# A two-helix minibinder against bacterial aspartate 1-decarboxylase

The surface this binder covered on bacterial aspartate 1-decarboxylase was a patchwork of short strands and loops, with charged side chains scattered among exposed backbone groups and small nonpolar spots. The 63-residue minibinder lay across it with two helices and an N-terminal loop. All structures and binding outcomes here were computed, and none was measured.

Target sequence: MLRAFLRSKIHRATVTHVDVEYEGSLSLDEDLMTAAGLWPFERIDVWNVSNGERFSTYIIRGEKGSRQVGVYGAAGRKVKVGDIIIIAAYAYLEDDEVEFFTPKIVLMEEGNRIGRVK

Starting binder: NEATPRQRKGFDGWFARNAPMLAARREAIRREENGEITEAELDAIVDRQSKNASREFKAILRQ

Co-folded model of the target and the binder:
Amino acid sequence: MLRAFLRSKIHRATVTHVDVEYEGSLSLDEDLMTAAGLWPFERIDVWNVSNGERFSTYIIRGEKGSRQVGVYGAAGRKVKVGDIIIIAAYAYLEDDEVEFFTPKIVLMEEGNRIGRVK
Amino acid sequence: NEATPRQRKGFDGWFARNAPMLAARREAIRREENGEITEAELDAIVDRQSKNASREFKAILRQ
């Protein structure tokens, strides 16, 4: 039986820009992608701490060093610049994979700087 | 691609210029939750700030 488990989480990133006219996605500084073990086009769930909204989308690569977290397309109606969000990705695991599986957690600091990675 | 030195300076500036707004956003939400300002007042503040800051950030990305 496959079960969904948290694989990666970026905790409390700040939205830097929004473009509702663009194809739906979330752009993420490549440094953040590397720290969180996230890949382009990977499905993510997003929880907006600032307003309680939730949505799913996929990642596109943002310029390395930009500290960007951009929300494009229809999901842009669920965020404003400055909102604090949680980004989560999941893996499907068999029962025999669960015991040794550990999610990667990135705790963000001010200005979308990477804090603790655990 | 990687941000250029000019772009990195631009992003640093954006975060510095908008840091007071980002900090005040958290307090404004707390005030709305406590009834100190209305939801409509919070929305108006947030919408104006968001539109301006978003445009600035995107301009740096296009450099």

Each trial was compared with the baseline, the best design up to that point, which was initially the starting binder.

## 1. F57I/K58Q

F57I/K58Q made the design much less likely to bind, by the model. In the binder's second helix, Phe57 had rested against target Thr16, His17 and Gln68. Binder Lys58 had touched target His17, hydrogen bonded to the Val18 backbone and formed a salt bridge with Asp19. The variant, lacking both ring and charge, could not be placed reliably, and the two effects could not be separated.

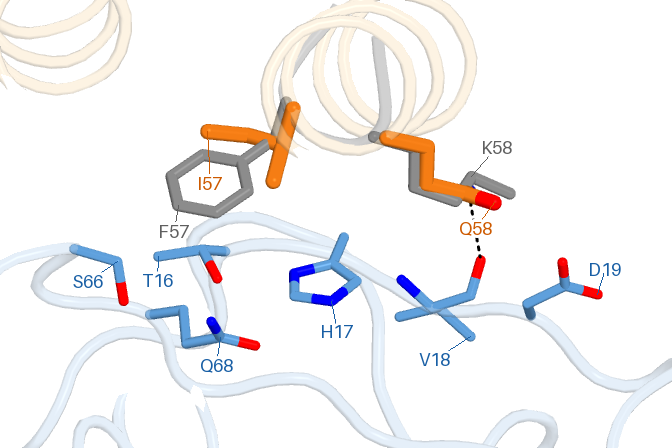
F57I/K58Q near target Thr16, His17, Asp19 and Gln68, with old side chains in gray, new ones in orange and target residues in blue. These views use one predicted model apiece and draw its polar contacts as dashes; a bond that most other predictions lack is treated as absent in the text.

## 2. Q7L

Predicted affinity was far lower with Q7L. Gln7, in the binder's first helix, had hydrogen bonded to target Glu63, which leucine only grazed. Binder Phe11 gained contact with that glutamate, but binder Asn1 lost its backbone hydrogen bond to target Lys64. A nonpolar side chain probably left the carboxylate poorly satisfied and loosened the neighboring loop.

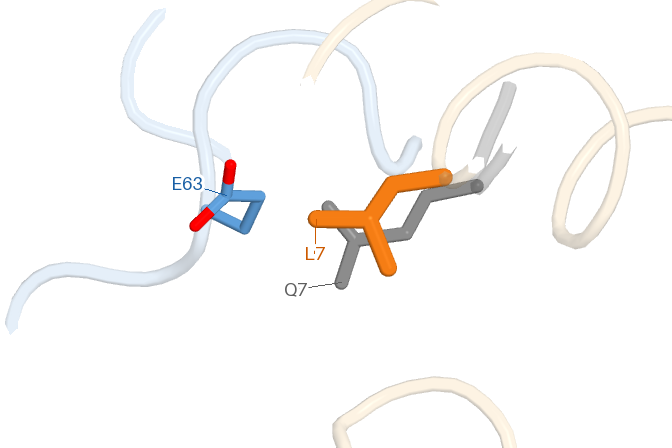
Q7L beside target Glu63.

## 3. F15W

F15W was predicted to be neutral. The phenylalanine, in the first helix, had lain against target Thr16, Arg67, Gly111 and Asn112. Tryptophan kept these partners and reached target Thr14, while binder Lys58 gained packing with target Asp19. The site evidently had room for a larger ring but did not reward it.

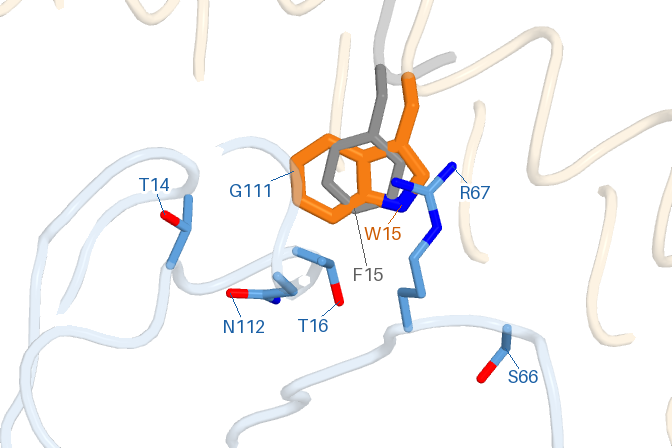
F15W among target Thr14, Thr16, Arg67, Gly111 and Asn112.

## 4. D12E

With D12E, predicted binding was essentially unchanged. Both acids formed salt bridges from the first helix to target Arg67 and Arg113. Those long, flexible arginines could presumably accommodate the extra methylene.

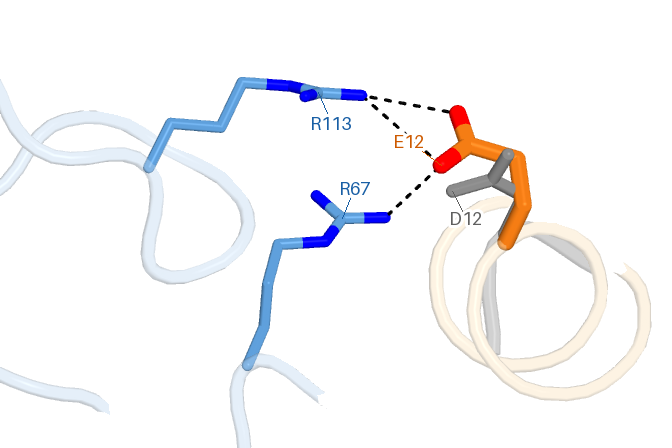
D12E with target Arg67 and Arg113.

## 5. D12V/F57M

D12V/F57M was predicted to destabilize the complex. Binder Val12 gave up the arginine salt bridges and found no lasting partner. Binder Met57 still met target Thr16 and His17 but missed Gln68. New contacts, from binder Leu61 to target Gln68 and binder Phe11 to target Gly65, apparently did not compensate. The lost charge, the lost ring or both could have been responsible.

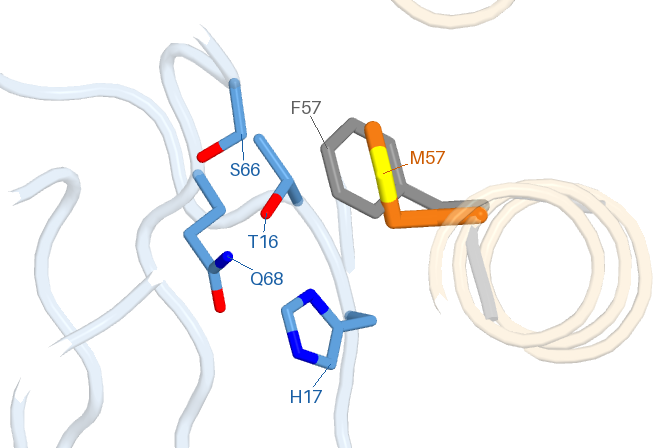
F57M near target Thr16, His17, Ser66 and Gln68.

## 6. E2D/S50R

Predicted binding was much weaker for E2D/S50R, and the model found no convincing arrangement of the complex. Glu2, in the binder's loop, had leaned on target Lys64. Ser50, in the second helix, had fitted against target Lys80 and Val81 and hydrogen bonded to the Val81 backbone. A bulky cation beside that lysine may have been unwelcome, although the shortened loop residue could also have contributed.

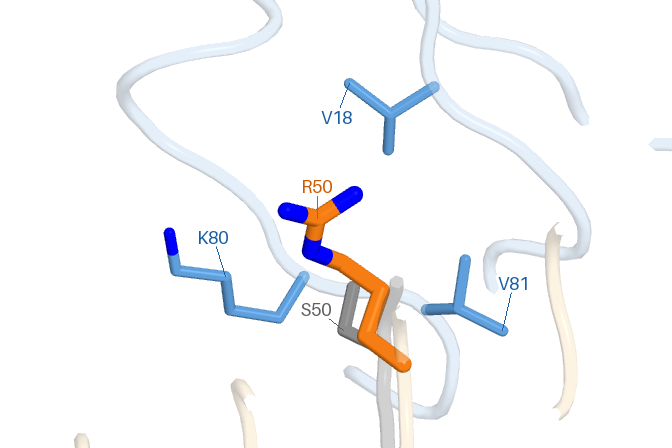
S50R, with the variant laid onto the earlier design's pose, near target Val18, Lys80 and Val81.

## 7. A3T

A3T lowered the predicted affinity. Binder Ala3 had formed a backbone-to-backbone hydrogen bond with target Lys64. Threonine preserved it, added a side-chain hydrogen bond to that backbone and touched target Glu63 and Ser66. These gains did not explain the decline, though a β-branched residue may have strained the loop.

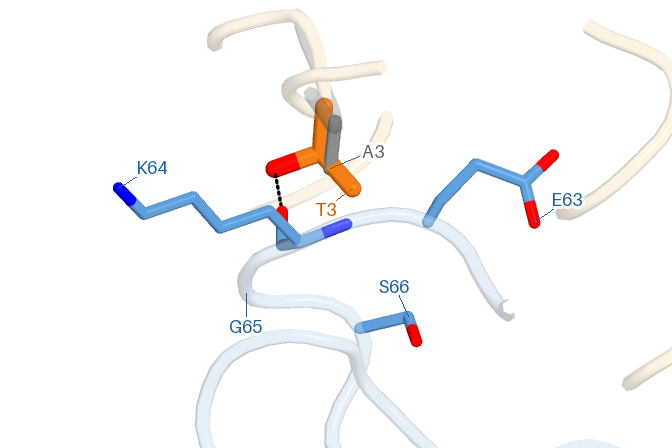
A3T alongside target Glu63, Lys64, Gly65 and Ser66.

## 8. F11Q

The design was about as likely to bind with F11Q, by the model. Glutamine sat against target Ser66, as this first-helix phenylalanine had. Binder Ala3 also reached Ser66, and binder Leu61 reached target Gln68. Covering a small polar residue seemingly required no aromatic ring.

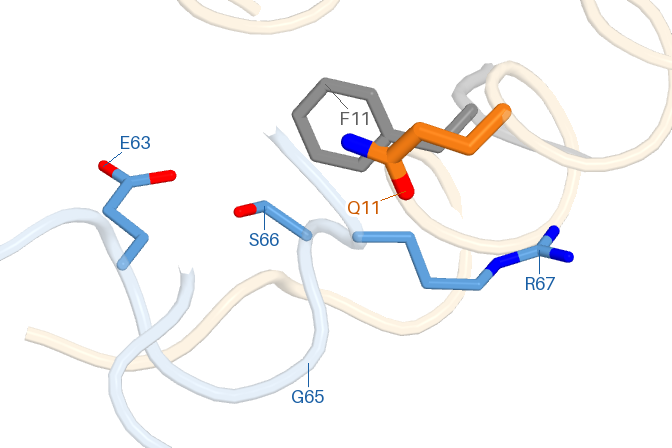
F11Q near target Glu63, Gly65, Ser66 and Arg67.

## 9. E2V

E2V left predicted affinity about where it was. Valine lay against target Lys64 just as the binder's glutamate had, suggesting that this loop contact did not depend on opposite charges.

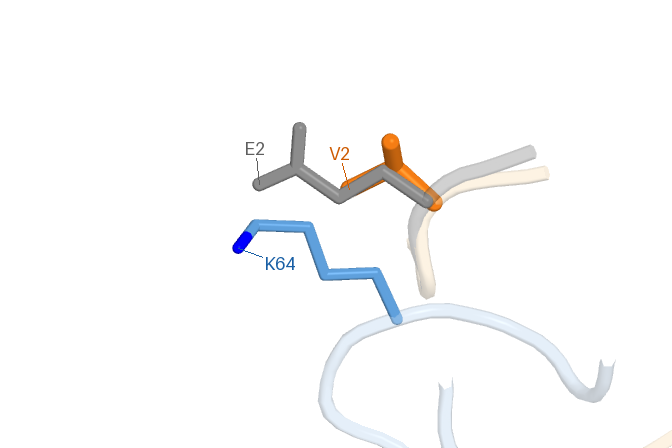
E2V next to target Lys64.

## 10. A53I

A53I was predicted to be strongly deleterious. Both side chains touched target Val81 from the second helix, but the surroundings shifted. Binder Ser50 lost its packing and hydrogen bond with Val81, and binder Lys58 lost its bond to the target Val18 backbone. Meanwhile, binder Arg25 and Ile29 gained contacts with target Gly82 and Ile84, respectively. Isoleucine probably acted as a wedge where alanine had let the helix sit close.

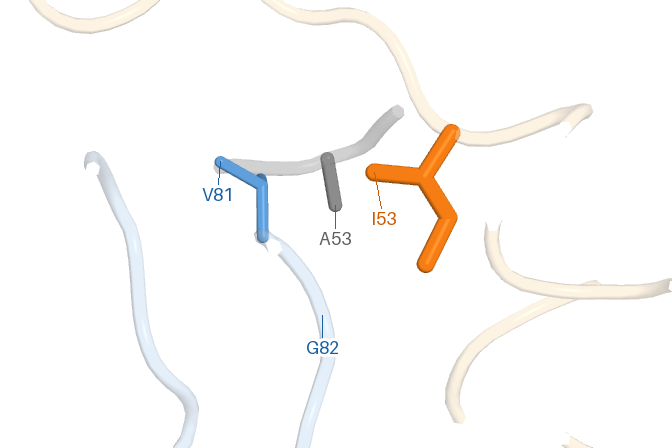
A53I, with the old binder laid onto the new pose, near target Val81 and Gly82.

## 11. F57R

By the model, F57R left the design far less likely to bind. No trustworthy pose emerged to show what became of the ring's contacts with target Thr16, His17 and Gln68. A flexible, charged side chain was probably a poor substitute for a flat nonpolar face.

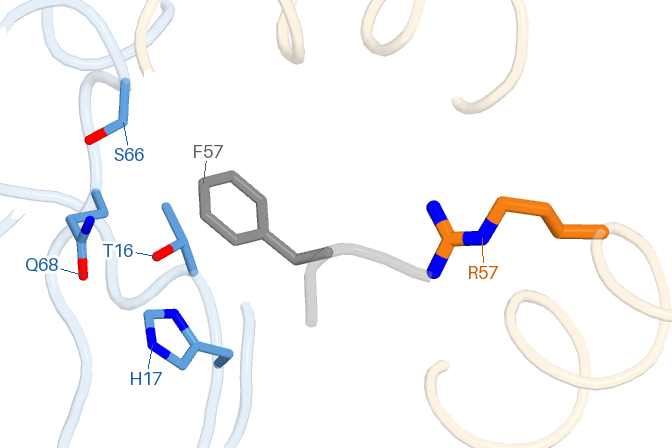
F57R, with the variant laid onto the earlier design's pose, near target Thr16, His17 and Gln68.

## 12. F15T

F15T was predicted to destabilize the complex severely. The binder's placement became uncertain, so new contacts could not be assigned. Threonine was likely too small to span target Thr16, Arg67, Gly111 and Asn112. Together with the tolerated tryptophan, this pointed to a need for a large, probably aromatic side chain.

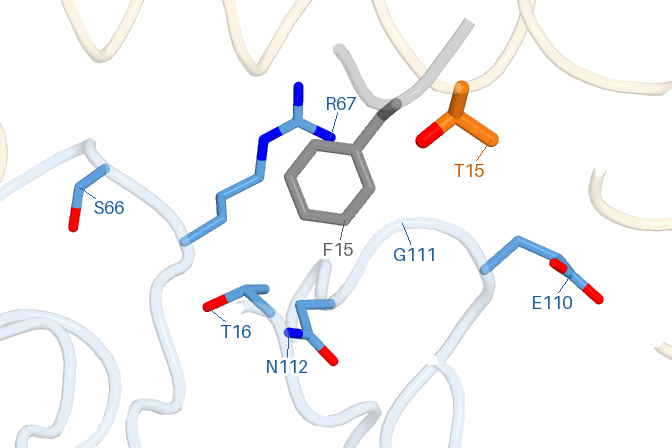
F15T, with the variant laid onto the earlier design's pose, near target Thr16, Arg67, Gly111 and Asn112.

## 13. F57V

Predicted affinity fell sharply with F57V. Valine retained target Thr16 and His17 but fell short of Gln68. Binder Phe11 picked up that glutamine and binder Lys58 packed against target Asp19, without rescuing the design. Every replacement of binder Phe57, alone or paired, had fared worse, which suggested that the ring's breadth and shape mattered.

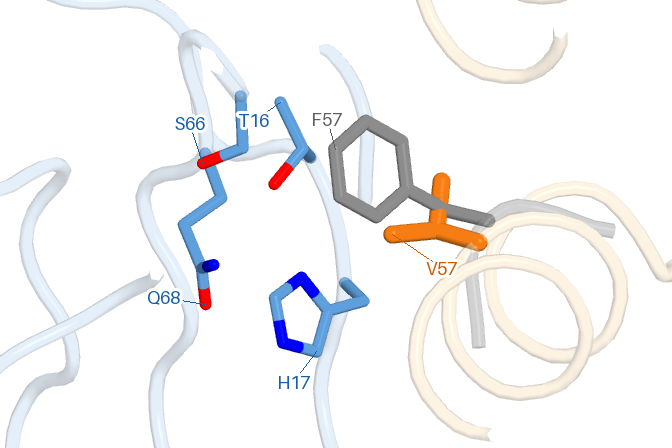
F57V near target Thr16, His17, Ser66 and Gln68.

## 14. N1G

N1G had no appreciable effect on predicted binding. The binder's first residue held target Lys64 through a backbone-to-backbone hydrogen bond, which glycine made equally well without a side chain.

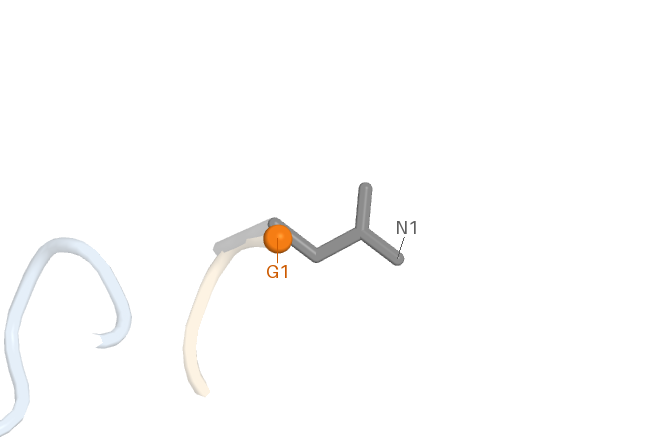
N1G, with no target residue close enough to be drawn.

## 15. E2D/A3L

For E2D/A3L, predicted binding was far weaker. Binder Asp2 scarcely reached target Lys64, and binder Leu3 touched target Glu63 and Gly65 but lost the backbone bond to Lys64. The bond from binder Lys58 to the target Val18 backbone also disappeared. The loop seemed to have slipped out of register. Leucine's bulk was a plausible cause, but E2D had now appeared in two poor variants without being tested alone.

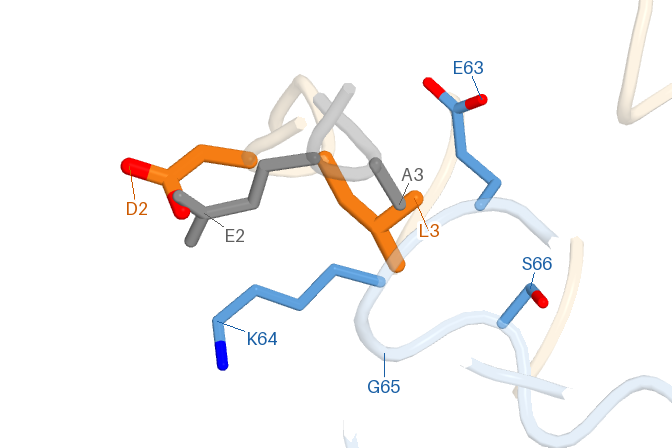
E2D/A3L beside target Glu63, Lys64, Gly65 and Ser66.

## 16. W14F

W14F was predicted to stabilize the complex, and it was carried forward as the new baseline. The first-helix tryptophan had touched target Thr16 and Val81, whereas phenylalanine touched only Thr16. Binder Ala3 gained a backbone hydrogen bond to target Glu63 and packed against Glu63 and Gly65. The smaller ring may have let the binder settle toward that loop.

Binder Ser50 stopped packing against target Val81, although it kept its hydrogen bond, and binder Lys58 lost its bond to the target Val18 backbone. Those losses alone were therefore unlikely to explain the declines in trials 10 and 15.

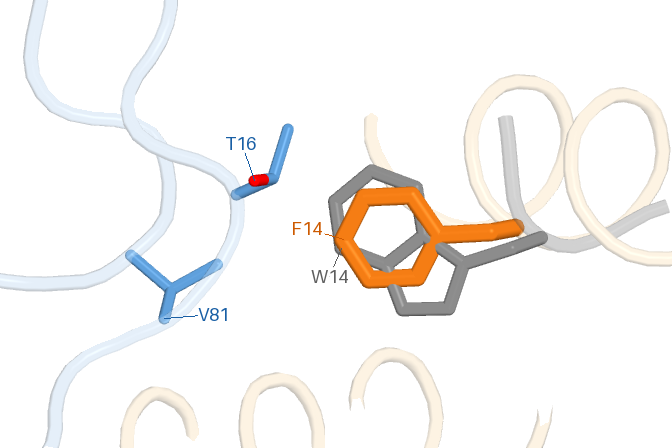
W14F near target Thr16 and Val81.

## 17. K58M

Against the new baseline, K58M was predicted to be neutral and was not kept. Methionine preserved the contact with target His17 while giving up the salt bridge to Asp19. The binder lysine's aliphatic stem thus seemed sufficient, which cast more suspicion on F57I in trial 1.

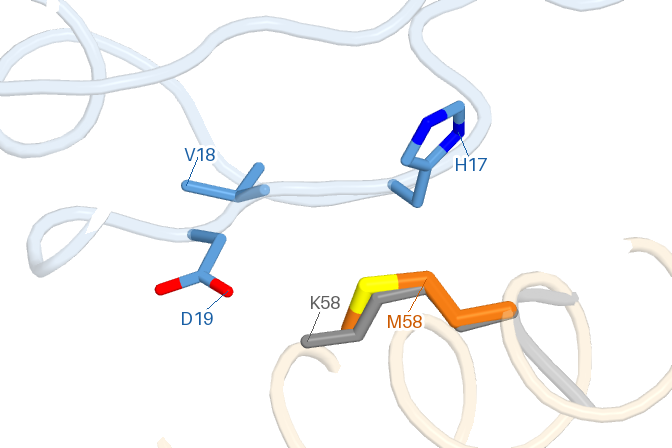
K58M near target His17, Val18 and Asp19.

## 18. Q7M

Q7M made binding much less likely, by the model, and left no well-defined pose. Methionine resembles glutamine in length but could not donate its hydrogen bond to target Glu63. As with leucine, the missing polar group was the likeliest cause.

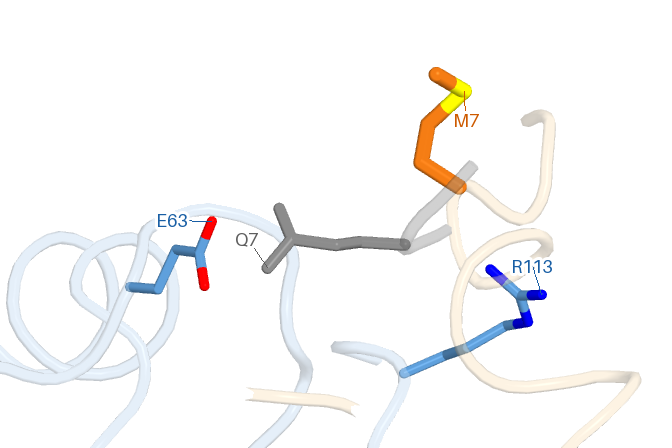
Q7M, with the variant laid onto the earlier design's pose, near target Glu63 and Arg113.

## 19. A16V/N18L

Predicted affinity was higher with A16V/N18L, and both changes joined the baseline. In the first helix, neither alanine nor valine at position 16 engaged the target consistently. Binder Asn18 had brushed target Thr14, Val81 and Gly82, and leucine brushed only Thr14 and Val81. Binder Met21 also lost contact with Val81. The contacts did not account for the gain. Leucine's greater helix propensity might have helped, but neither change was tested alone.

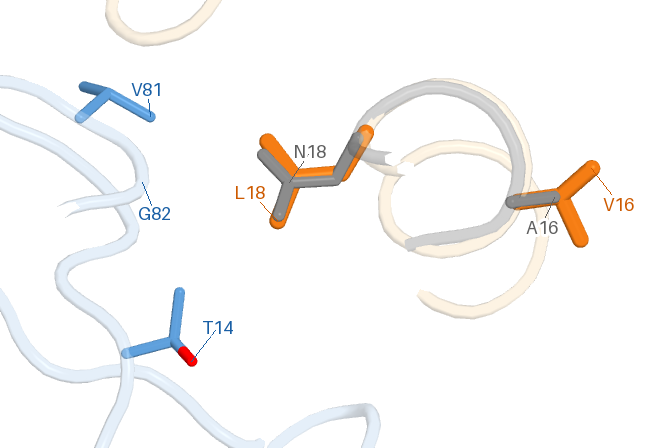
A16V/N18L with target Thr14, Val81 and Gly82.

## The best design and what the target wants

The best design carried W14F/A16V/N18L, and its predicted binding was far stronger than that of the starting binder, with a confidently modelled interface.

Final binder: NEATPRQRKGFDGFFVRLAPMLAARREAIRREENGEITEAELDAIVDRQSKNASREFKAILRQ

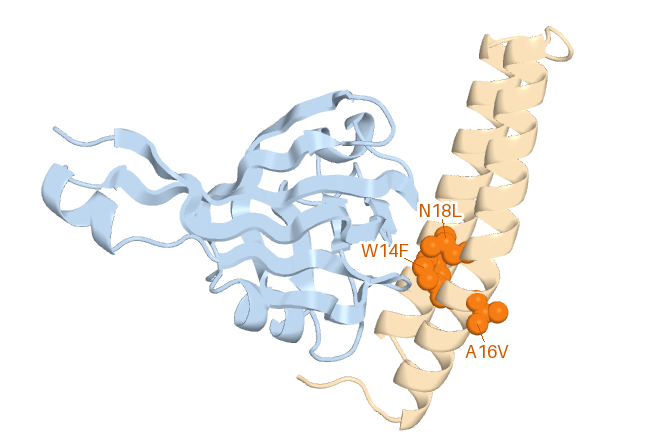
The whole final complex, with the target in pale blue, the binder in pale orange and side chains that differ from the start as orange spheres.

The predictions favored an aromatic core around target Thr16: phenylalanine or tryptophan at binder position 15, phenylalanine at 57, and phenylalanine over tryptophan at 14. They also favored valine and leucine together at 16 and 18.

Polar anchors flanked this core. Binder position 7 appeared to need a hydrogen-bond donor for target Glu63, and either acid at 12 suited target Arg67 and Arg113, though its removal was never isolated. The salt bridges from binder Arg25 to target Asp83 and from binder Asp47 to target Lys80 remained untested. Binder positions 1, 2, 11 and 58 each tolerated a quite different side chain.

Close approaches favored small residues: alanine at binder position 3 beside the target Lys64 backbone, alanine at 53 against target Val81 and, less certainly, serine at 50. The predictions argued against adding bulk at those sites, making position 7 nonpolar or giving up the rings at 15 and 57.